Designing a minibinder against an alpha/beta hydrolase

Target, an alpha/beta hydrolase: MHHETLGDESDPNLVVVMGWGNRLDHETVRWLLDVFARDYRVHAFQLPLVITDFDADYLTPIASHVAGLDEYRVLGHSTGGLVAAFLDGAETTTYLSPWWGFHRSLRKPLVYLLMRLPVSWPILPSNVTREGLGDLATAQQVADGPAYAAPTFLWECHCKQESLPPLDEDSVVFYTPEDSIVSVEDIREHAPPANRVEFDGGHELFSSSVREDALGTLRDAVAGGVDAVSN

Starting binder: SKEEKLLKNIKKAIKVLKDFFEEHKEDLDFGKKMVERFEDRAKNDKDNLEKLLNVLKLVIEAAKYFYGKEGEEFDFEFED

In silico complex, binder last:
Amino acid sequence: MHHETLGDESDPNLVVVMGWGNRLDHETVRWLLDVFARDYRVHAFQLPLVITDFDADYLTPIASHVAGLDEYRVLGHSTGGLVAAFLDGAETTTYLSPWWGFHRSLRKPLVYLLMRLPVSWPILPSNVTREGLGDLATAQQVADGPAYAAPTFLWECHCKQESLPPLDEDSVVFYTPEDSIVSVEDIREHAPPANRVEFDGGHELFSSSVREDALGTLRDAVAGGVDAVSN
Amino acid sequence: SKEEKLLKNIKKAIKVLKDFFEEHKEDLDFGKKMVERFEDRAKNDKDNLEKLLNVLKLVIEAAKYFYGKEGEEFDFEFED
């Protein structure tokens, strides 16, 4: 688990959990971290690409870090949104295109069979494309991104998706109906309409040209949840 | 050598997977990418060839089940 802290130590804490394949030094990830570091002490997490135990490899390291914080907010993107859904005690939790279900492109019977193999090597092609991420995603970000997933990673995440806890009433979920990487249907099933904010872009809001237009609403959601957002 | 026998068996296993995917066009692109991954691993990770062959055997058995070819014998045997 790689992490970085940004911003003023005297500002409120914001825990940011990035998605699978995001690196904290990628240009569009830096934009997201920097815009929040102006008002928050940001604790940013980069997820390991291969796991065999979701709790031990993803959840526990982040939960141990936040146990030292008196108060904190959470912002989770994609797989980081899946992790964030299992973190307790946040003042607010905001989700960016959370990976709460496999996109149709991964819902192949062959994939469901292969992900049950006890194999922690990245051998299964991912559905991630530069076009799917957003028009601001750089060639370097795509080149650095994983082209393959391990069966154990997919299985562990699938099992967590099946046991997703109820959404907190004040949580805000940002998503695009055009998402080609995660299931929009599962987002809509889990999050009531009042808790959802649509944006016009790719899977990564922070890699989408609309990110500046969405920033005000995103800041309001992080600060005060659904009540702060003008839906 | 043991390495040479492992690489020979890995090449045979990869051929079996290629044939499975070529017979099933709906999985062809997915299968080609998997095969490329296995080929790259065999070239660049010589310390793990035995583990690679074991993973390939697991994938082949899953593919045989999926494509309805359980119990089908291979035209070749793996060398010990």
């Amino acid at each position: 688990m790689h992490h970085e802290t940004l911003g003023d130590e005297s500002d409120p804490n914001l825990v940011v959990v990035m998605g699978w394949g995001n690196r904290l030094d990628h240009e569009t990830v830096r934009w997201l971290l920097d815009v929040f570091a102006r008002d928050y002490r940001v604790h940013a997490f980069q997820l390991p690409l291969v796991i065999t135990d979701f709790d031990a490899d993803y959840l526990t390291p982040i939960a141990s870090h936040v146990a030292g914080l008196d108060e904190y907010r959470v912002l989770g993107h994609s797989t980081g949104g899946l992790v964030a859904a299992f973190l307790d005690g946040a003042e607010t939790t905001t989700y960016l295109s959370p990976w709460w279900g496999f996109h149709r492109s991964l819902r192949k019977p062959l994939v469901y069979l292969l992900m049950r193999l006890p194999v922690s090597w990245p051998i299964l092609p991912s559905n991630v494309t530069r076009e799917g991420l957003g028009d601001l995603a750089t060639a370097q970000q795509v080149a650095d991104g994983p082209a393959y997933a391990a069966p154990t990673f997919l299985w562990e995440c699938h099992c967590k998706q099946e046991s997703l806890p109820p959404l907190d009433e004040d949580s805000v979920v940002f998503y695009t109906p055009e998402d080609s990487i995660v299931s929009v249907e599962d987002i809509r099933e889990h999050a009531p309409p009042a808790n959802r904010v649509e944006f016009d872009g790719g899977h990564e809001l922070f890699s989408s040209s609309v990110r500046e237009d969405a920033l005000g609403t995103l800041r309001d959601a992080v600060a005060g949840g659904v009540d702060a957002v003008s839906n | 050598s043991k390495e040479e026998k492992l690489l020979k068996n890995i090449k045979k296993a990869i051929k079996v997977l290629k044939d499975f995917f070529e017979e099933h066009k709906e999985d062809l692109d997915f299968g080609k990418k998997m095969v490329e991954r296995f080929e790259d691993r065999a070239k660049n990770d010589k310390d793990n060839l035995e583990k690679l062959l074991n993973v390939l055997k697991l994938v082949i058995e899953a593919a045989k089940y999926f494509y309805g070819k359980e119990g089908e014998e291979f035209d070749f045997e793996f060398e010990d």

Every structure here is a computer model of binder and target together, and every binding outcome is a prediction drawn from it, not a measurement.

1. With K51->I + F66->Y in the binder's third helix, computed binding goes down sharply. I51 touches target W121 as the lysine did. Y66 keeps the phenylalanine's contacts with target P109 and L110 but loses L113. A new hydroxyl may sit poorly among these nonpolar side chains, though the contacts alone do not explain so large a drop. The starting design remains the incumbent, the best so far and the base for the next variant.

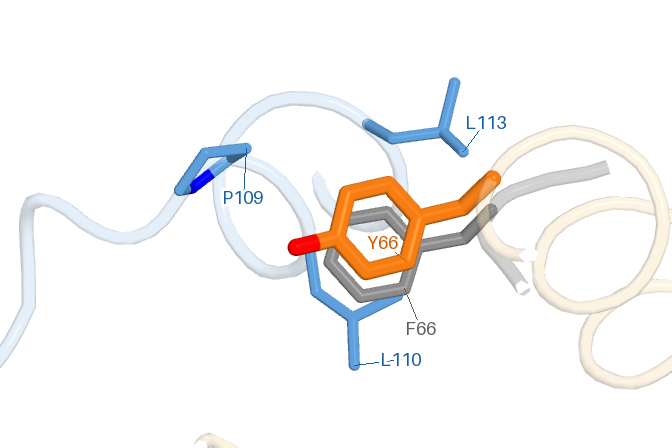
F66->Y beside target P109, L110 and L113, with the old side chain gray, the new one orange and target residues blue. Here and below, any dashes link polar atoms that lie close in one sampled model; the text counts only contacts that most of the models share.

2. K33->E + R37->Y, in the second helix, leaves predicted affinity about level, so the incumbent stays. E33 still lies against target P125 and hydrogen-bonds to Y148 through the backbone, which a reversal of side-chain charge need not disturb. R37's hydrogen bond to the backbone of target P122 gives way to tyrosine packing against P122 and I123, with Y148 still in contact.

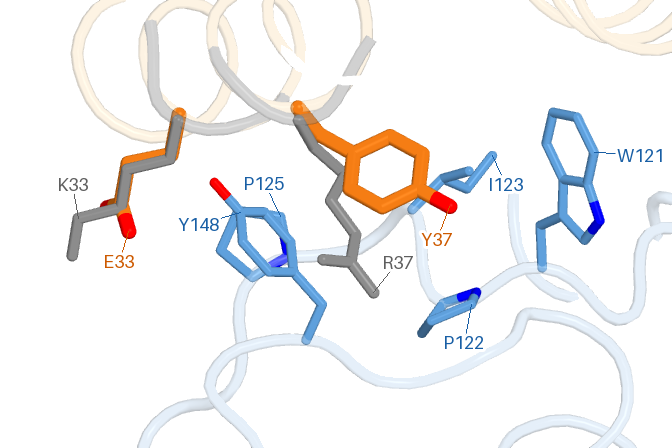
K33->E + R37->Y near target W121, P122, I123, P125 and Y148.

3. R37->L + V55->F is predicted to diminish binding greatly and is dropped. L37 trades the bond to target P122 for contact with I123, while F55 reaches I123 in addition to V119. Binder F38 loses I123 and R41 loses W121. Binder D27 swaps target L110 for a salt bridge with K108, and L58 picks up target L117. Since variant 2 gives up the P122 bond harmlessly, crowding around I123 is a likelier cause.

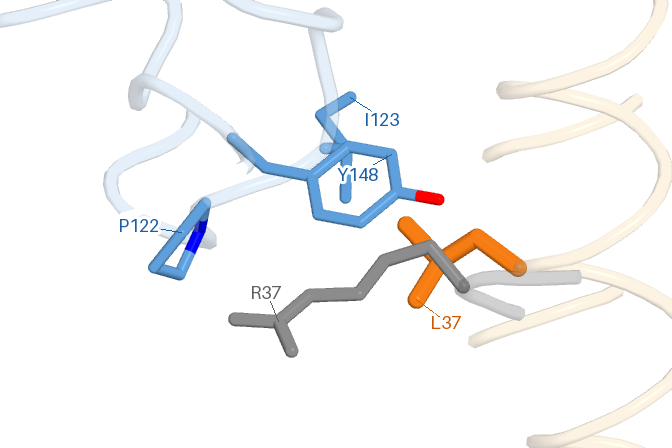
R37->L with target P122, I123 and Y148.

4. The variant R37->S + N48->F brings little change in computed binding and is not kept. The small serine retains only target Y148, again forgoing the P122 bond. F48, in a binder loop, rests on target W121 as the asparagine did. Either both positions are permissive or their effects cancel.

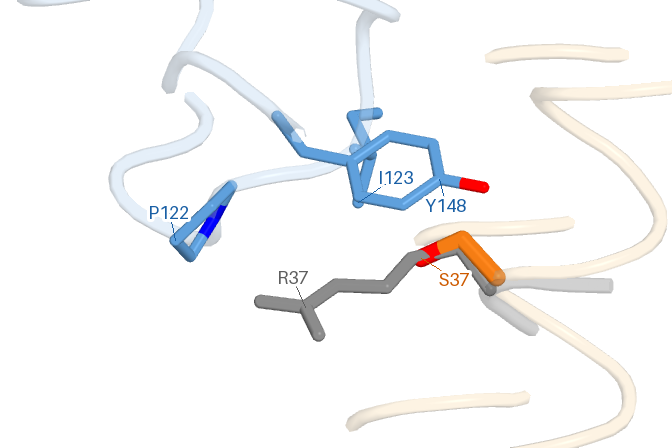
R37->S with target P122, I123 and Y148.

5. Under F38->D + R41->V, the modelled interaction gets much weaker, and the incumbent stands. F38 originally covers target I123, and R41 lies along W121. The variant cannot be placed reliably on the target, so its new contacts are unknown. Plausibly, a charged aspartate is a poor partner for isoleucine, and valine is too short to stand in for arginine.

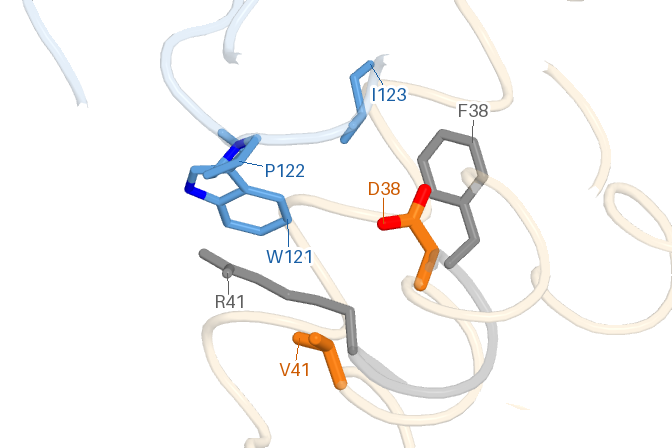
F38->D + R41->V, overlaid on the incumbent's pose, by target W121, P122 and I123.

6. For F30->Y + K51->P, predicted affinity falls, and neither mutation is retained. F30 sits among target L110, V111, L124 and P125. Tyrosine keeps V111 and P125, adds K108 and hydrogen-bonds to the P125 backbone, but leaves both leucines. P51 no longer holds target W121, and proline tends to disrupt helices. Lost hydrophobic packing or a distorted helix could each outweigh the new bond.

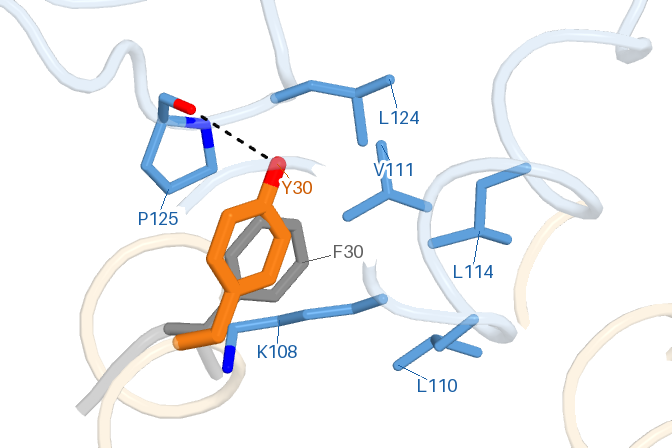
F30->Y among target K108, L110, V111, L114, L124 and P125.

7. F38->Q + L52->R sends computed binding far down and is discarded. Q38 only grazes target I123, which the phenylalanine covered, while R52 still meets W121. The disturbance spreads: binder M34 loses target L124 and P125, and R41 loses W121. Putting polar side chains in place of two hydrophobic ones probably loosens this whole patch.

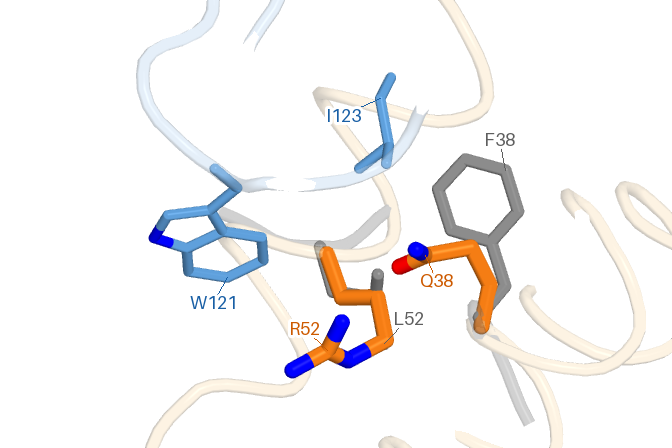
F38->Q + L52->R facing target W121 and I123.

8. With L52->F + F66->L, the modelled interaction is about as strong as before, and the incumbent is unchanged. F52 keeps target W121, and L66 keeps P109, L110 and L113. Nearby, binder D27 and F30 shift from target L110 to K108, D27 forming a salt bridge. Binder L58 gains target L117, while M34 loses L114. These swaps preserve nonpolar character, which may be why they are tolerated.

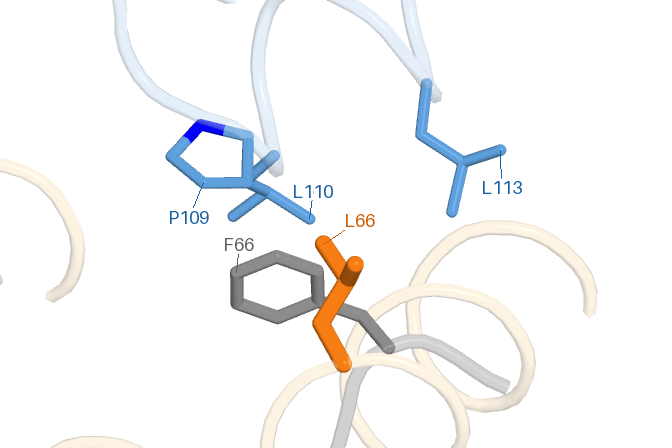
F66->L against target P109, L110 and L113.

9. E36->F + V59->L makes predicted affinity fall steeply, so it is set aside. Position 36 only brushes target Y148 with either side chain. V59 skims target L114, L117 and I123, whereas L59 presses on L114, and binder Y67 gains target L110. These added contacts do not explain the loss. The larger leucine may strain the fit, or F36 may leave a greasy ring exposed.

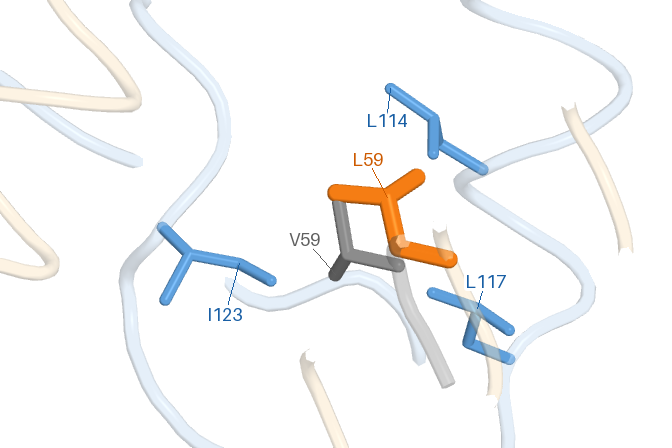
V59->L near target L114, L117 and I123.

10. Given F38->P + Y65->F, computed binding goes down heavily, and the variant is rejected. In the incumbent, F38 contacts target I123 and Y65 contacts L113; the variant yields no trustworthy pose to compare. Proline both removes the ring and risks kinking the second helix, making it a stronger suspect than the loss of Y65's hydroxyl.

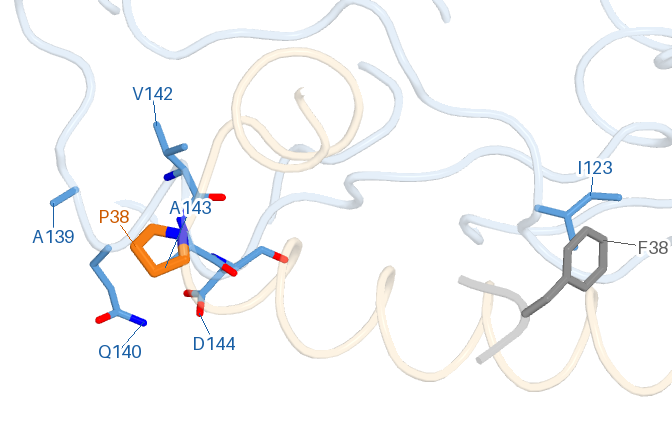
F38->P, overlaid on the incumbent's pose, with target I123, A139, Q140, V142, A143 and D144.

11. D27->N + R37->K has essentially no effect on predicted affinity and does not replace the incumbent. N27 touches target L110 just as the aspartate did. K37 stays on target Y148 without the bond to P122, further evidence that this bond is dispensable.

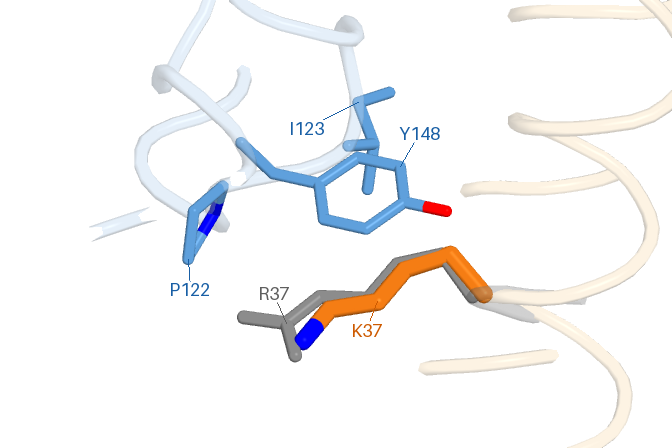
R37->K with target P122, I123 and Y148.

12. After E36->A + F66->H, computed binding holds roughly steady, and the incumbent stays. Alanine gives up a marginal contact with target Y148. H66 keeps target P109 and L110 but not L113, while binder L58 gains L117. Position 66 thus appears able to accept some polarity and do without L113, which leaves the drop in variant 1 unresolved.

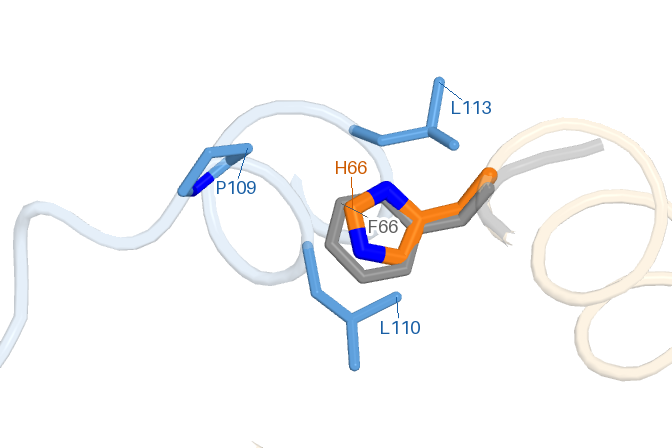
F66->H beside target P109, L110 and L113.

13. L52->W + L56->V is predicted to boost binding, and this variant becomes the incumbent. Where leucine touched only target W121, tryptophan spans W121 and I123, although binder R41 loses W121. Position 56 has no lasting target contact before or after. The broad indole ring probably covers this hydrophobic loop better, and the smaller V56 may help make room within the binder.

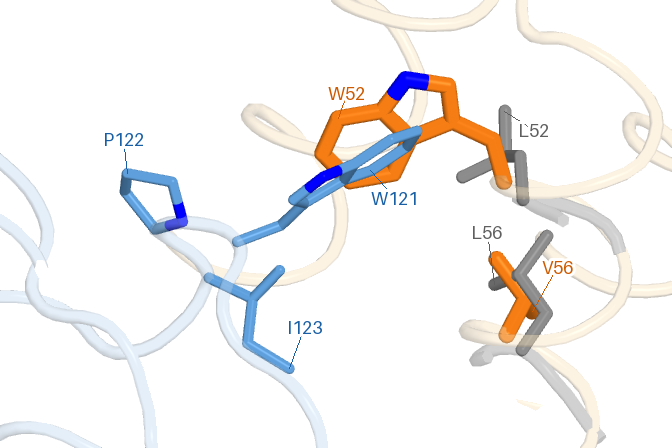
L52->W + L56->V by target W121, P122 and I123.

14. With M34->I + W52->L, the modelled interaction gets weaker, so the incumbent keeps M34 and W52. Methionine reaches target L114, L124 and P125, but the shorter, branched isoleucine reaches only P125. L52 gives up target I123. Binder R41 regains target W121, while F30 loses a contact with L114. Both mutations reduce hydrophobic coverage, and either could account for the decline.

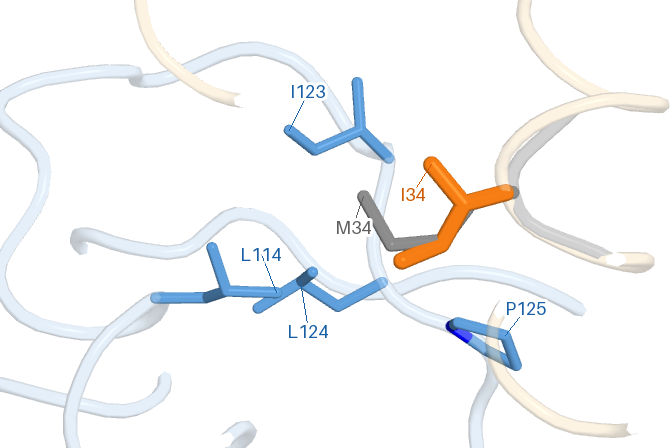
M34->I among target L114, I123, L124 and P125.

15. For F20->I + F66->L, predicted affinity rises, making this the new incumbent. Position 20, in the first helix, has no persistent target contact in either form. L66 holds target P109 and L110 and releases L113, while binder F30 loses L114. Target K108 gains a backbone hydrogen bond with binder E26 and a salt bridge with D27. A small repositioning may permit these polar contacts. However, variant 8 has both L66 and the salt bridge without a gain, so I20 or the W52 and V56 background may also matter.

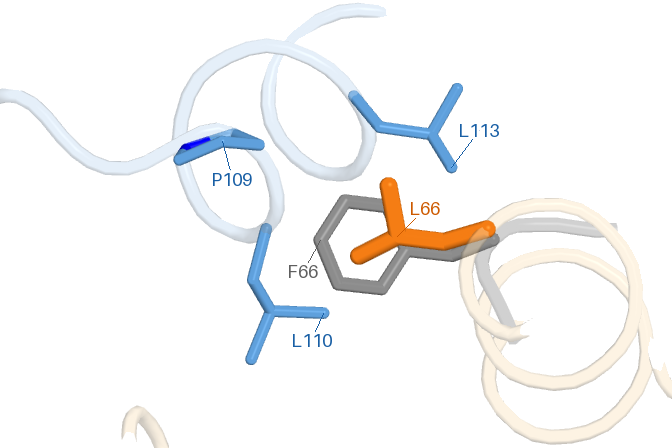
F66->L with target P109, L110 and L113.

The best design overall carries F20->I + L52->W + L56->V + F66->L. Its predicted binding is far stronger than the starting design's, and its interface is modelled with confidence.

Final binder: SKEEKLLKNIKKAIKVLKDIFEEHKEDLDFGKKMVERFEDRAKNDKDNLEKWLNVVKLVIEAAKYLYGKEGEEFDFEFED

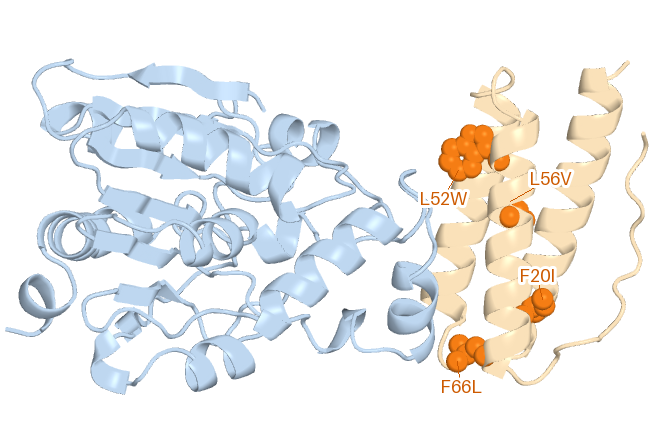
The final complex, with the target pale blue, the binder pale orange and side chains that differ from the start as orange spheres.

The predictions favor a binder that lays hydrophobic side chains over the target's P109 to L114 helix and the following loop through P125. On the binder, they favor phenylalanine at 30 for target L110, V111, L124 and P125, and a long, flexible methionine at 34 for L114, L124 and P125. Target W121 and I123 appear best served by binder F38 and W52, with compact V55 alongside on V119 and I123. Binder F21, A62 and L66 cover the target helix, while E26 and D27 engage target K108 at the edge. Binder positions 33, 37 and 48 seem comparatively permissive.

The predictions disfavor variants with polar residues or proline at 38, arginine at 52, larger side chains at 55 or 59, isoleucine or proline at 51, isoleucine at 34, or tyrosine at 30 or 66. Each was tried alongside another mutation, so these are inferred cautions. Overall, the models favor preserving a close hydrophobic fit over simply adding bulk or hydrogen bonds.